A binder for this site on the colicin transporter has to satisfy two kinds of chemistry at once. Short helices display largely nonpolar side chains, while glutamines among them, and an arginine and an asparagine in the adjoining loops, carry polar groups that are costly to bury without partners. The binder here is an antibody Fv with a heavy and a light chain. All structures and binding effects are predictions from evaluating modelled interfaces, and none is a measurement.

Target sequence: MFLWISGFLKGDVEDDSLKYELTVRPQFEALVMGCLGWKSLDESADGEWLLTDEQVQQIAIALNERLPTELDLFIGVRE

Starting antibody: VH: QVQLQQPGAELVKPGASVKLSCKASGYTFTDGLMHWVKQRPGHGLEWIGEILPLLDLTNYNEKIQKKATLTADKSSSTAFMQLSSLTSEDSAVYYCARHVESDVMEVWGAGTTVTVSS VL: DILLTQSPAILSVSPGERVSFSCRASQSVYKYLHWYQQRTNGSPRLLIKYANELQSGIPSRFSGSGSGTDFTLSINSVESEDIANYYCQQNDELPVTFGSGTKLEIK

Here is the predicted structure of the unmutated complex.
Amino acid sequence: MFLWISGFLKGDVEDDSLKYELTVRPQFEALVMGCLGWKSLDESADGEWLLTDEQVQQIAIALNERLPTELDLFIGVRE
Amino acid sequence: QVQLQQPGAELVKPGASVKLSCKASGYTFTDGLMHWVKQRPGHGLEWIGEILPLLDLTNYNEKIQKKATLTADKSSSTAFMQLSSLTSEDSAVYYCARHVESDVMEVWGAGTTVTVSS
Amino acid sequence: DILLTQSPAILSVSPGERVSFSCRASQSVYKYLHWYQQRTNGSPRLLIKYANELQSGIPSRFSGSGSGTDFTLSINSVESEDIANYYCQQNDELPVTFGSGTKLEIK
């Protein structure tokens, strides 16, 4: 199991294709969960969760990554 | 330019505690992780743990007897590591380190030499 | 934990020779393998990041190669200031781990 960030165009647009993806490396897994208030991957609900603007900023700092703020970014657990 | 300032030496008695400081300058202190690394004489480098000062999030090396508590003071841009219940095996140089443009430990303090002696 | 095995423990070479340092990981760390130099009484100094990226300010005689489990640091013409210990380090997963080091000596 690992954390995965996905990005899609904002708004009511017909293009629903994936525009951004990032696999959270194991090194950063606990930090990203800390940003979300999650205790473990097993305790997070299945599915994709929309990140707030604040969560995007915190996760970007934790990962030392530039995240595309023009997209809707989701986070989920993958197998 | 990013700099990490550490005191050069600490002399402590067995069983005591010591709090090591790492004062950061040249960047926004909350913009990343601070790492701590131990090096005993004649030994290699051993990662102790990390702290994200933005959220006070810490991760420790779970394979090592936990001796350290990592904290950060945002107002002074200073990271701290408290070492407790000191023994002679804790005599080492302790480095703080952080990234600049990547997630790699690019900038290192000069290290604090902790000597535990009776 | 990811074990990083460095070999040999000591390299003894003449000035101007090419030298290579080996680091082997117990599992794939992809490109997340980095190299440090530590001179006597000095702090670790980042040389190479992400297997093959030369750190700013490091002489071009240093280079890195490899991916996955098998990595090499090279100095194409050793200079006397290169006398030091050399460590590999991975940050693919926690805990961050270092190799045991290789000491470079000049004959």

Residues are numbered sequentially along each chain, not by an antibody convention. Those marked heavy or light belong to the binder, and the rest to the target.

In the starting model, heavy Leu33 in CDR-H1 and heavy Leu52, Leu54, Leu55 and Leu57 in CDR-H2 cover a helical surface formed by Leu31, Gly34, Cys35, Gln58, Ile61 and Ala62. CDR-H3 meets Asn64, and its heavy Asp103 forms a salt bridge with Arg25. The light chain lies along Arg25 and Gln27. Each candidate is compared with the parent sequence, meaning the best design so far.

The first candidate has methionine in place of heavy Leu33 and threonine in place of heavy Glu101, and it is a poorer predicted binder. Methionine rests against Leu31 as the leucine does, but the backbone hydrogen bond from heavy position 101 to Asn64 disappears. Either that loss or the more flexible methionine could be responsible. The starting design remains the parent sequence.

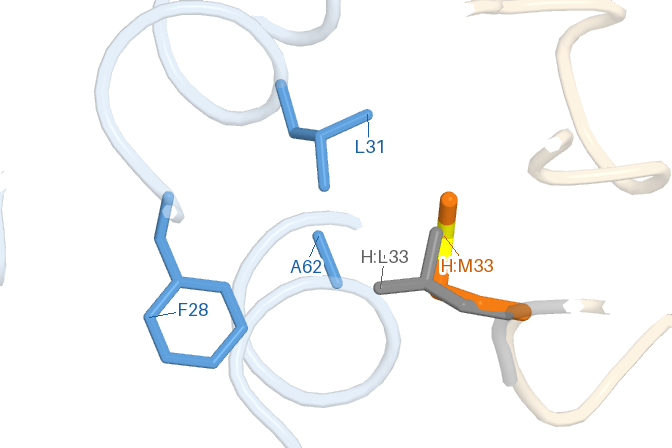
Methionine in place of heavy Leu33 near target Phe28, Leu31 and Ala62, with the old side chain gray, the new one orange and the target's residues blue. Dashes in these pictures mark polar contacts in a single prediction; some don't hold up in repeat predictions, and the text doesn't count them.

Tryptophan in place of light Asp92, with alanine in place of light Glu93, is expected to enhance affinity. This part of CDR-L3 keeps its main-chain hydrogen bond with Gln27, and the indole now lies against Arg25 and Pro26. Arginine and proline both offer good surfaces for an aromatic ring, which may explain the gain. The alanine only grazes Pro26 and Gln27, like the glutamate, though removing its charge could contribute too. Both replacements enter the parent sequence.

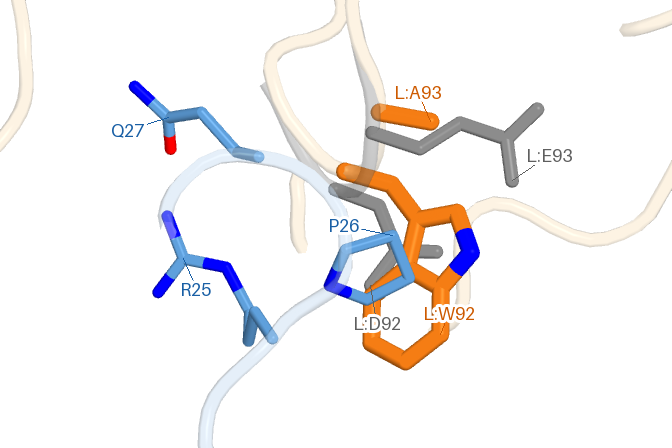
Tryptophan in place of light Asp92 and alanine in place of light Glu93, with target Arg25, Pro26 and Gln27.

With isoleucine in place of heavy Met34, predicted affinity is essentially unchanged. Neither side chain at this CDR-H1 position makes lasting contact with the target, and the replacement is not kept.

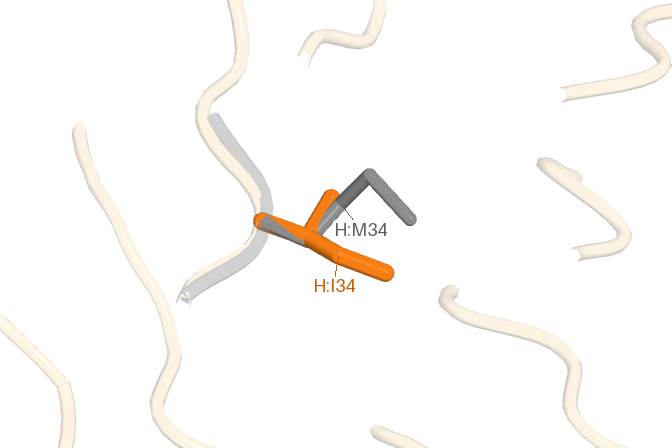
Isoleucine in place of heavy Met34, with no target residue near enough to be drawn.

Threonine in place of heavy Ser102 and aspartate in place of light Asn91 come out about level with the parent sequence in the prediction. Both preserve the approximate shape and the contacts of the original: threonine hydrogen-bonds to Asn64 through its backbone, and aspartate sits against Gln27. A backbone bond from heavy Glu101 to Asn64 also appears, without evident benefit. Neither replacement is carried forward.

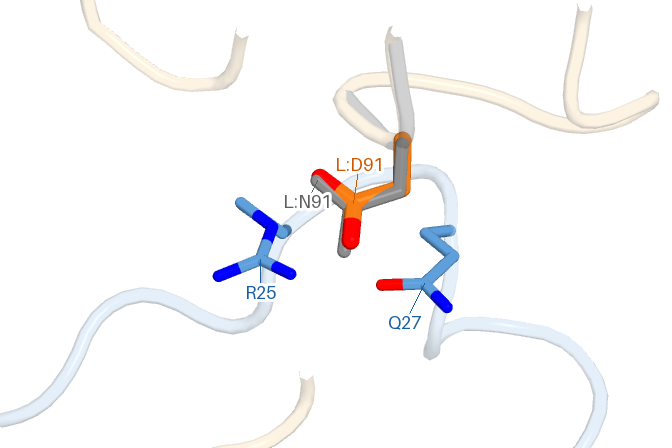
Aspartate in place of light Asn91, with target Arg25 and Gln27.

Lysine in place of heavy Leu33 is expected to reduce affinity. Where leucine sits against Leu31, lysine merely brushes Gln27, Phe28 and Leu31. Light Asn91 gains a backbone bond to Gln27, but heavy Leu54 loses Ile61. A charged amine is probably ill suited to these nonpolar surroundings, so leucine stays.

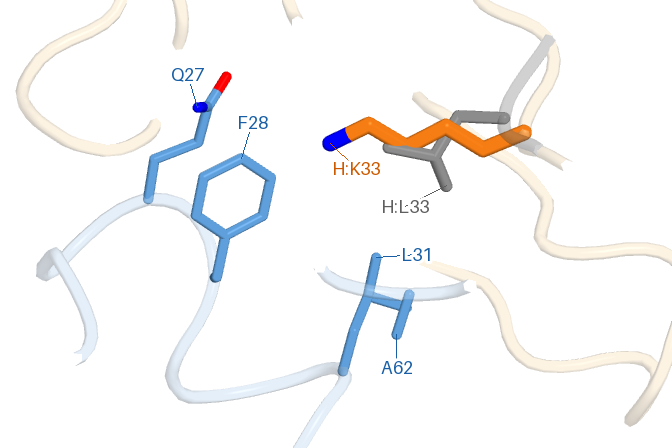
Lysine in place of heavy Leu33, with target Gln27, Phe28, Leu31 and Ala62.

A candidate with tyrosine in place of heavy Asp31 falls far behind in the prediction. The ring settles on Ile61, which the aspartate hardly reaches, yet heavy Leu54 comes away from Gln58 and heavy Leu55 from Cys35. The added bulk in CDR-H1 seems to buy its contact by unseating CDR-H2. The parent sequence stands.

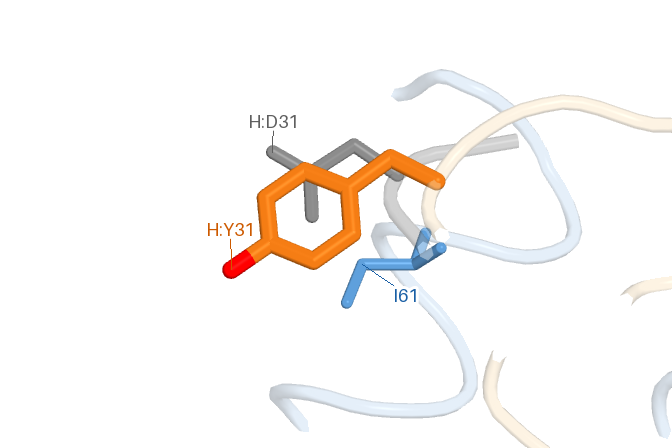
Tyrosine in place of heavy Asp31, with target Ile61.

Glycine in place of heavy Leu52 gives a much poorer predicted binder and is set aside. The leucine covers Ala62, and with glycine the complex cannot be modelled with confidence, so its contacts are uncertain. Removing the side chain plausibly leaves a hole in the nonpolar patch and loosens the loop.

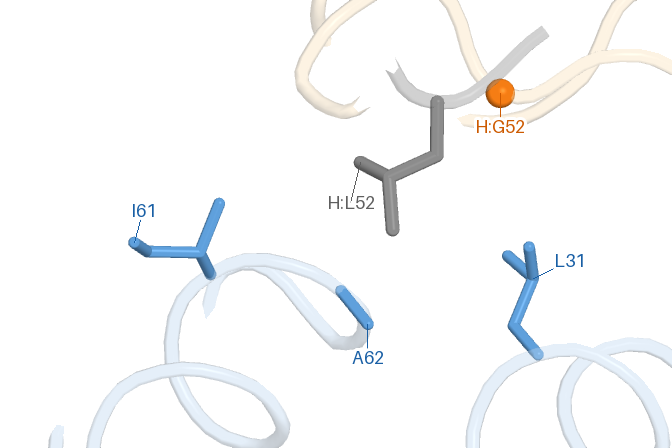
Glycine in place of heavy Leu52, with target Leu31, Ile61 and Ala62.

Leucine in place of light Val96 comes out ahead in the prediction. Valine at this CDR-L3 position has no stable contact with the target, whereas leucine reaches Gln27. One extra carbon appears to fill available space beside the glutamine, whose methylene groups can accept nonpolar packing. Light Leu96 joins the parent sequence.

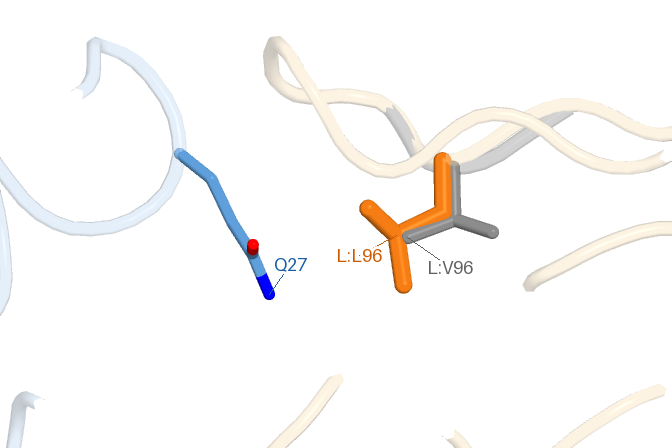
Leucine in place of light Val96, with target Gln27.

Predicted affinity is higher with proline in place of heavy His99 and isoleucine in place of heavy Met105. Proline has less contact with Asn64 than histidine, and neither residue at heavy position 105 engages the target, so direct packing does not explain the result. Heavy Val100, however, gains a backbone hydrogen bond to Asn64. The pair may favor a CDR-H3 shape that presents its main chain well, although their shares cannot be separated. Both are carried forward.

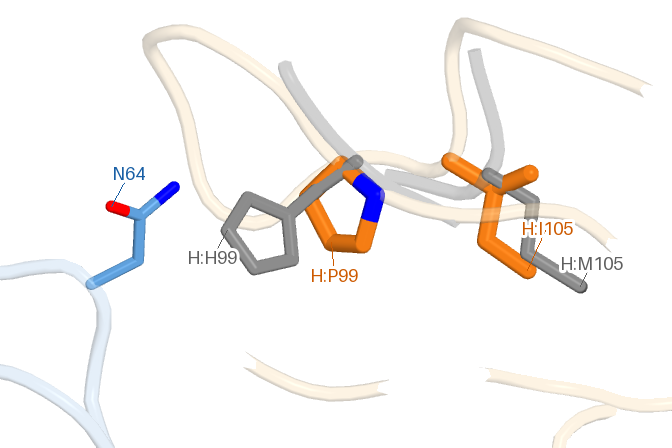
Proline in place of heavy His99 and isoleucine in place of heavy Met105, with target Asn64.

Tyrosine in place of light Asn91, together with valine in place of light Ala93, is expected to reduce affinity sharply. The backbone bond from light position 91 switches from Arg25 to Gln27, and valine meets Pro26. Heavy Ser102 gains contact with Phe28 and heavy Asp103 a hydrogen bond to Gln27, but heavy Ser102 loses its bond to Asn64 and light Leu96 loses Gln27. The larger residues may crowd the junction between the chains. Neither is kept.

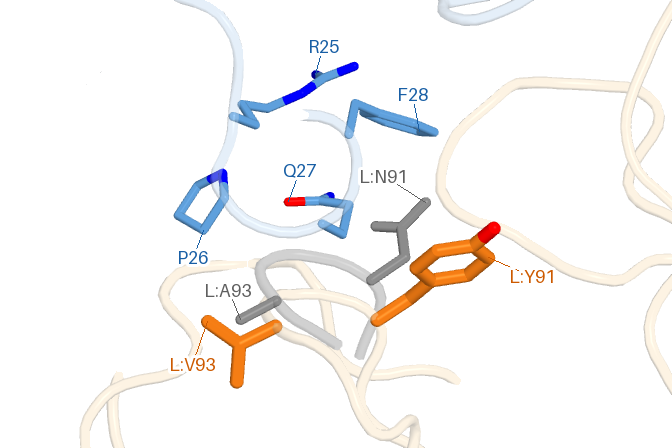
Tyrosine in place of light Asn91 and valine in place of light Ala93, with target Arg25, Pro26, Gln27 and Phe28.

With serine in place of heavy Thr30 and arginine in place of heavy Pro99, the candidate scores below the parent sequence in the prediction. Serine gives up a marginal contact with Ile61. Arginine lies against Asn64 and hydrogen-bonds to the backbone of Ile61 and Ala62, while heavy Leu57 gains Leu31 and heavy Glu101 bonds to Asn64. Against this, heavy Leu54 loses Gln58, heavy Leu55 loses Cys35, and light Asn91 loses its bond to Arg25. The new contacts apparently fail to repay the old ones, and both replacements are dropped.

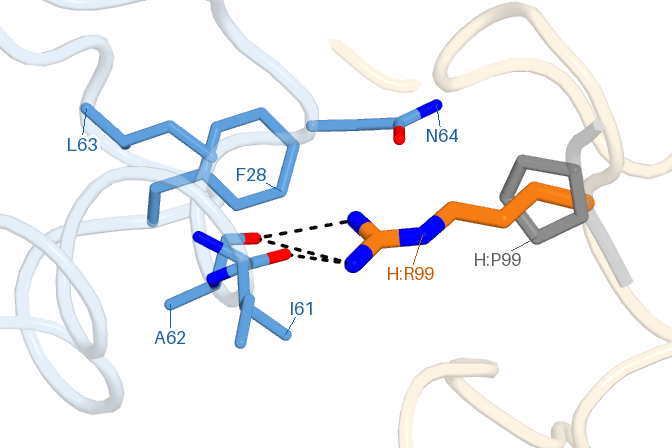
Arginine in place of heavy Pro99, with target Phe28, Ile61, Ala62, Leu63 and Asn64.

Arginine in place of heavy Leu52 makes predicted affinity much lower. It extends the leucine's contact with Ala62 to Ile61 and hydrogen-bonds to the backbone of both. Heavy Leu55 shifts from Cys35 to those same residues and heavy Leu57 gains Leu31, while heavy Leu54 leaves Gln58 and heavy Val100 loses its bond to Asn64. Taken with the glycine result, this suggests that the position needs a nonpolar side chain of moderate size. Leucine is retained.

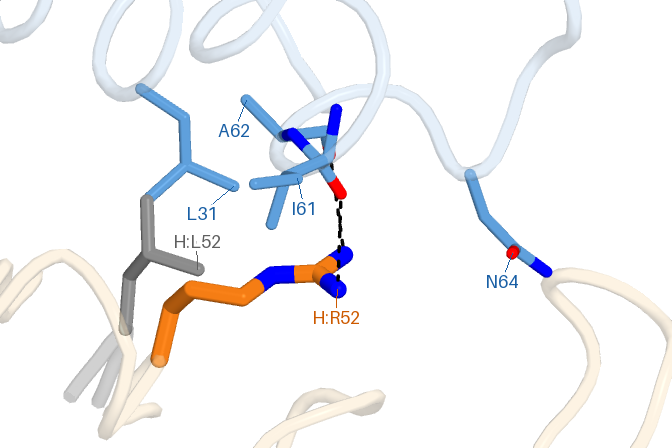
Arginine in place of heavy Leu52, with target Leu31, Ile61, Ala62 and Asn64.

Valine in place of heavy Leu33 leaves predicted affinity about the same. The shorter side chain only skims Leu31 and Ala62, so close packing on Leu31 seems dispensable. That in turn suggests lysine's drawback is its charge or length more than the weakened contact. The parent sequence keeps leucine.

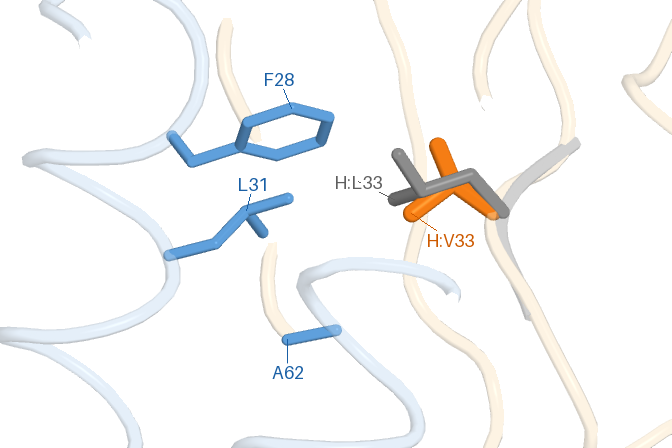
Valine in place of heavy Leu33, with target Phe28, Leu31 and Ala62.

Tyrosine in place of heavy Leu55 and serine in place of light Ala93 score far below the parent sequence in the prediction. Tyrosine keeps Gln58 but exchanges Cys35 for Ile61, and serine comes against Pro26. Heavy Leu54 loses Gln58, and heavy Val100 its bond to Asn64. A ring too large for the leucine's place is a plausible cause, though the serine may share in the loss. Neither is adopted.

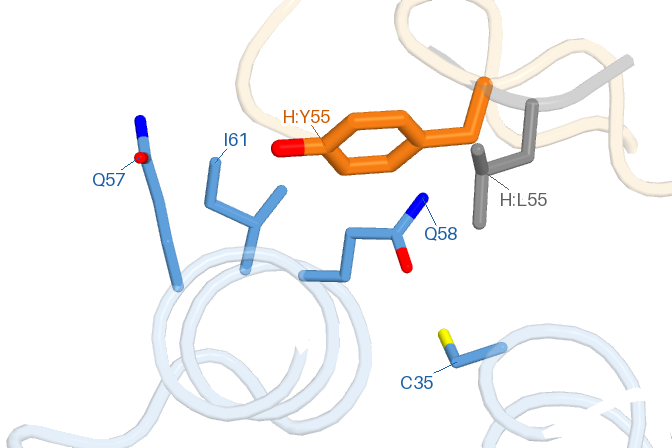
Tyrosine in place of heavy Leu55, with target Cys35, Gln57, Gln58 and Ile61.

With tyrosine in place of light Trp92, the prediction shows no appreciable difference. Tyrosine covers Arg25 and Pro26 and preserves the main-chain bond with Gln27, so either aromatic ring appears to serve. Tryptophan stays.

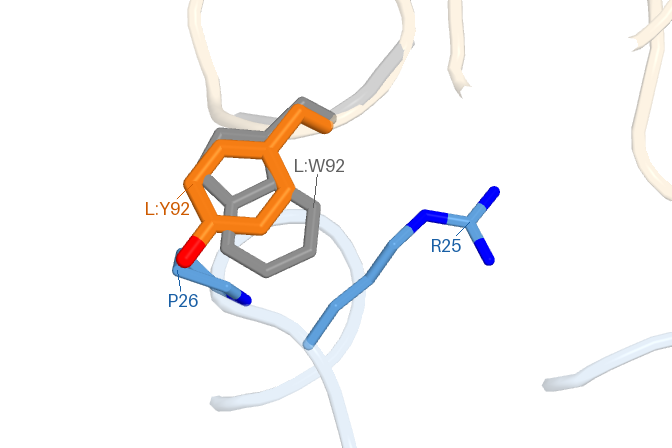
Tyrosine in place of light Trp92, with target Arg25 and Pro26.

The best design overall carries heavy Pro99 and Ile105 and light Trp92, Ala93 and Leu96. It is a far better predicted binder than the start, and its interface is modelled with confidence.

Final antibody: VH: QVQLQQPGAELVKPGASVKLSCKASGYTFTDGLMHWVKQRPGHGLEWIGEILPLLDLTNYNEKIQKKATLTADKSSSTAFMQLSSLTSEDSAVYYCARPVESDVIEVWGAGTTVTVSS VL: DILLTQSPAILSVSPGERVSFSCRASQSVYKYLHWYQQRTNGSPRLLIKYANELQSGIPSRFSGSGSGTDFTLSINSVESEDIANYYCQQNWALPLTFGSGTKLEIK

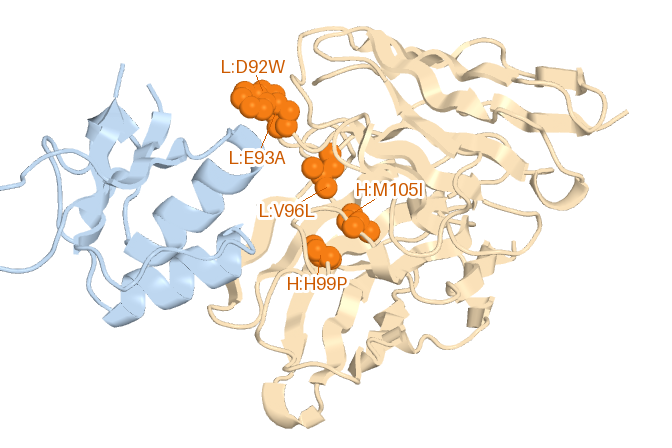
The whole final complex, with the target pale blue, the binder pale orange and the side chains that differ from the start shown as orange spheres.

On the target's helical face, the predictions favor medium-sized nonpolar side chains: heavy Leu52 on Ala62, heavy Leu54 on Gln58 and Ile61, heavy Leu55 on Cys35 and Gln58, and leucine or valine at heavy position 33. At Asn64 they favor backbone hydrogen bonds from heavy positions 100 and 102, in a loop carrying heavy Pro99 and Ile105. Around Arg25, Pro26 and Gln27 they favor an aromatic ring at light position 92 and leucine at light position 96, alongside a compact residue at light position 91. The best design also retains the salt bridge from heavy Asp103 and the packing of light Tyr32 on Arg25 and light Leu94 on Gln27, though these residues are never varied.

The predictions disfavor lysine at heavy position 33, glycine or arginine at heavy position 52, and tyrosine at heavy position 31. Candidates with arginine at heavy position 99, or tyrosine at heavy position 55 or light position 91, also fare poorly, although each carries a second replacement. Above all, they argue against new contacts that come at the cost of moving the CDR-H2 leucines off Gln58 and Cys35.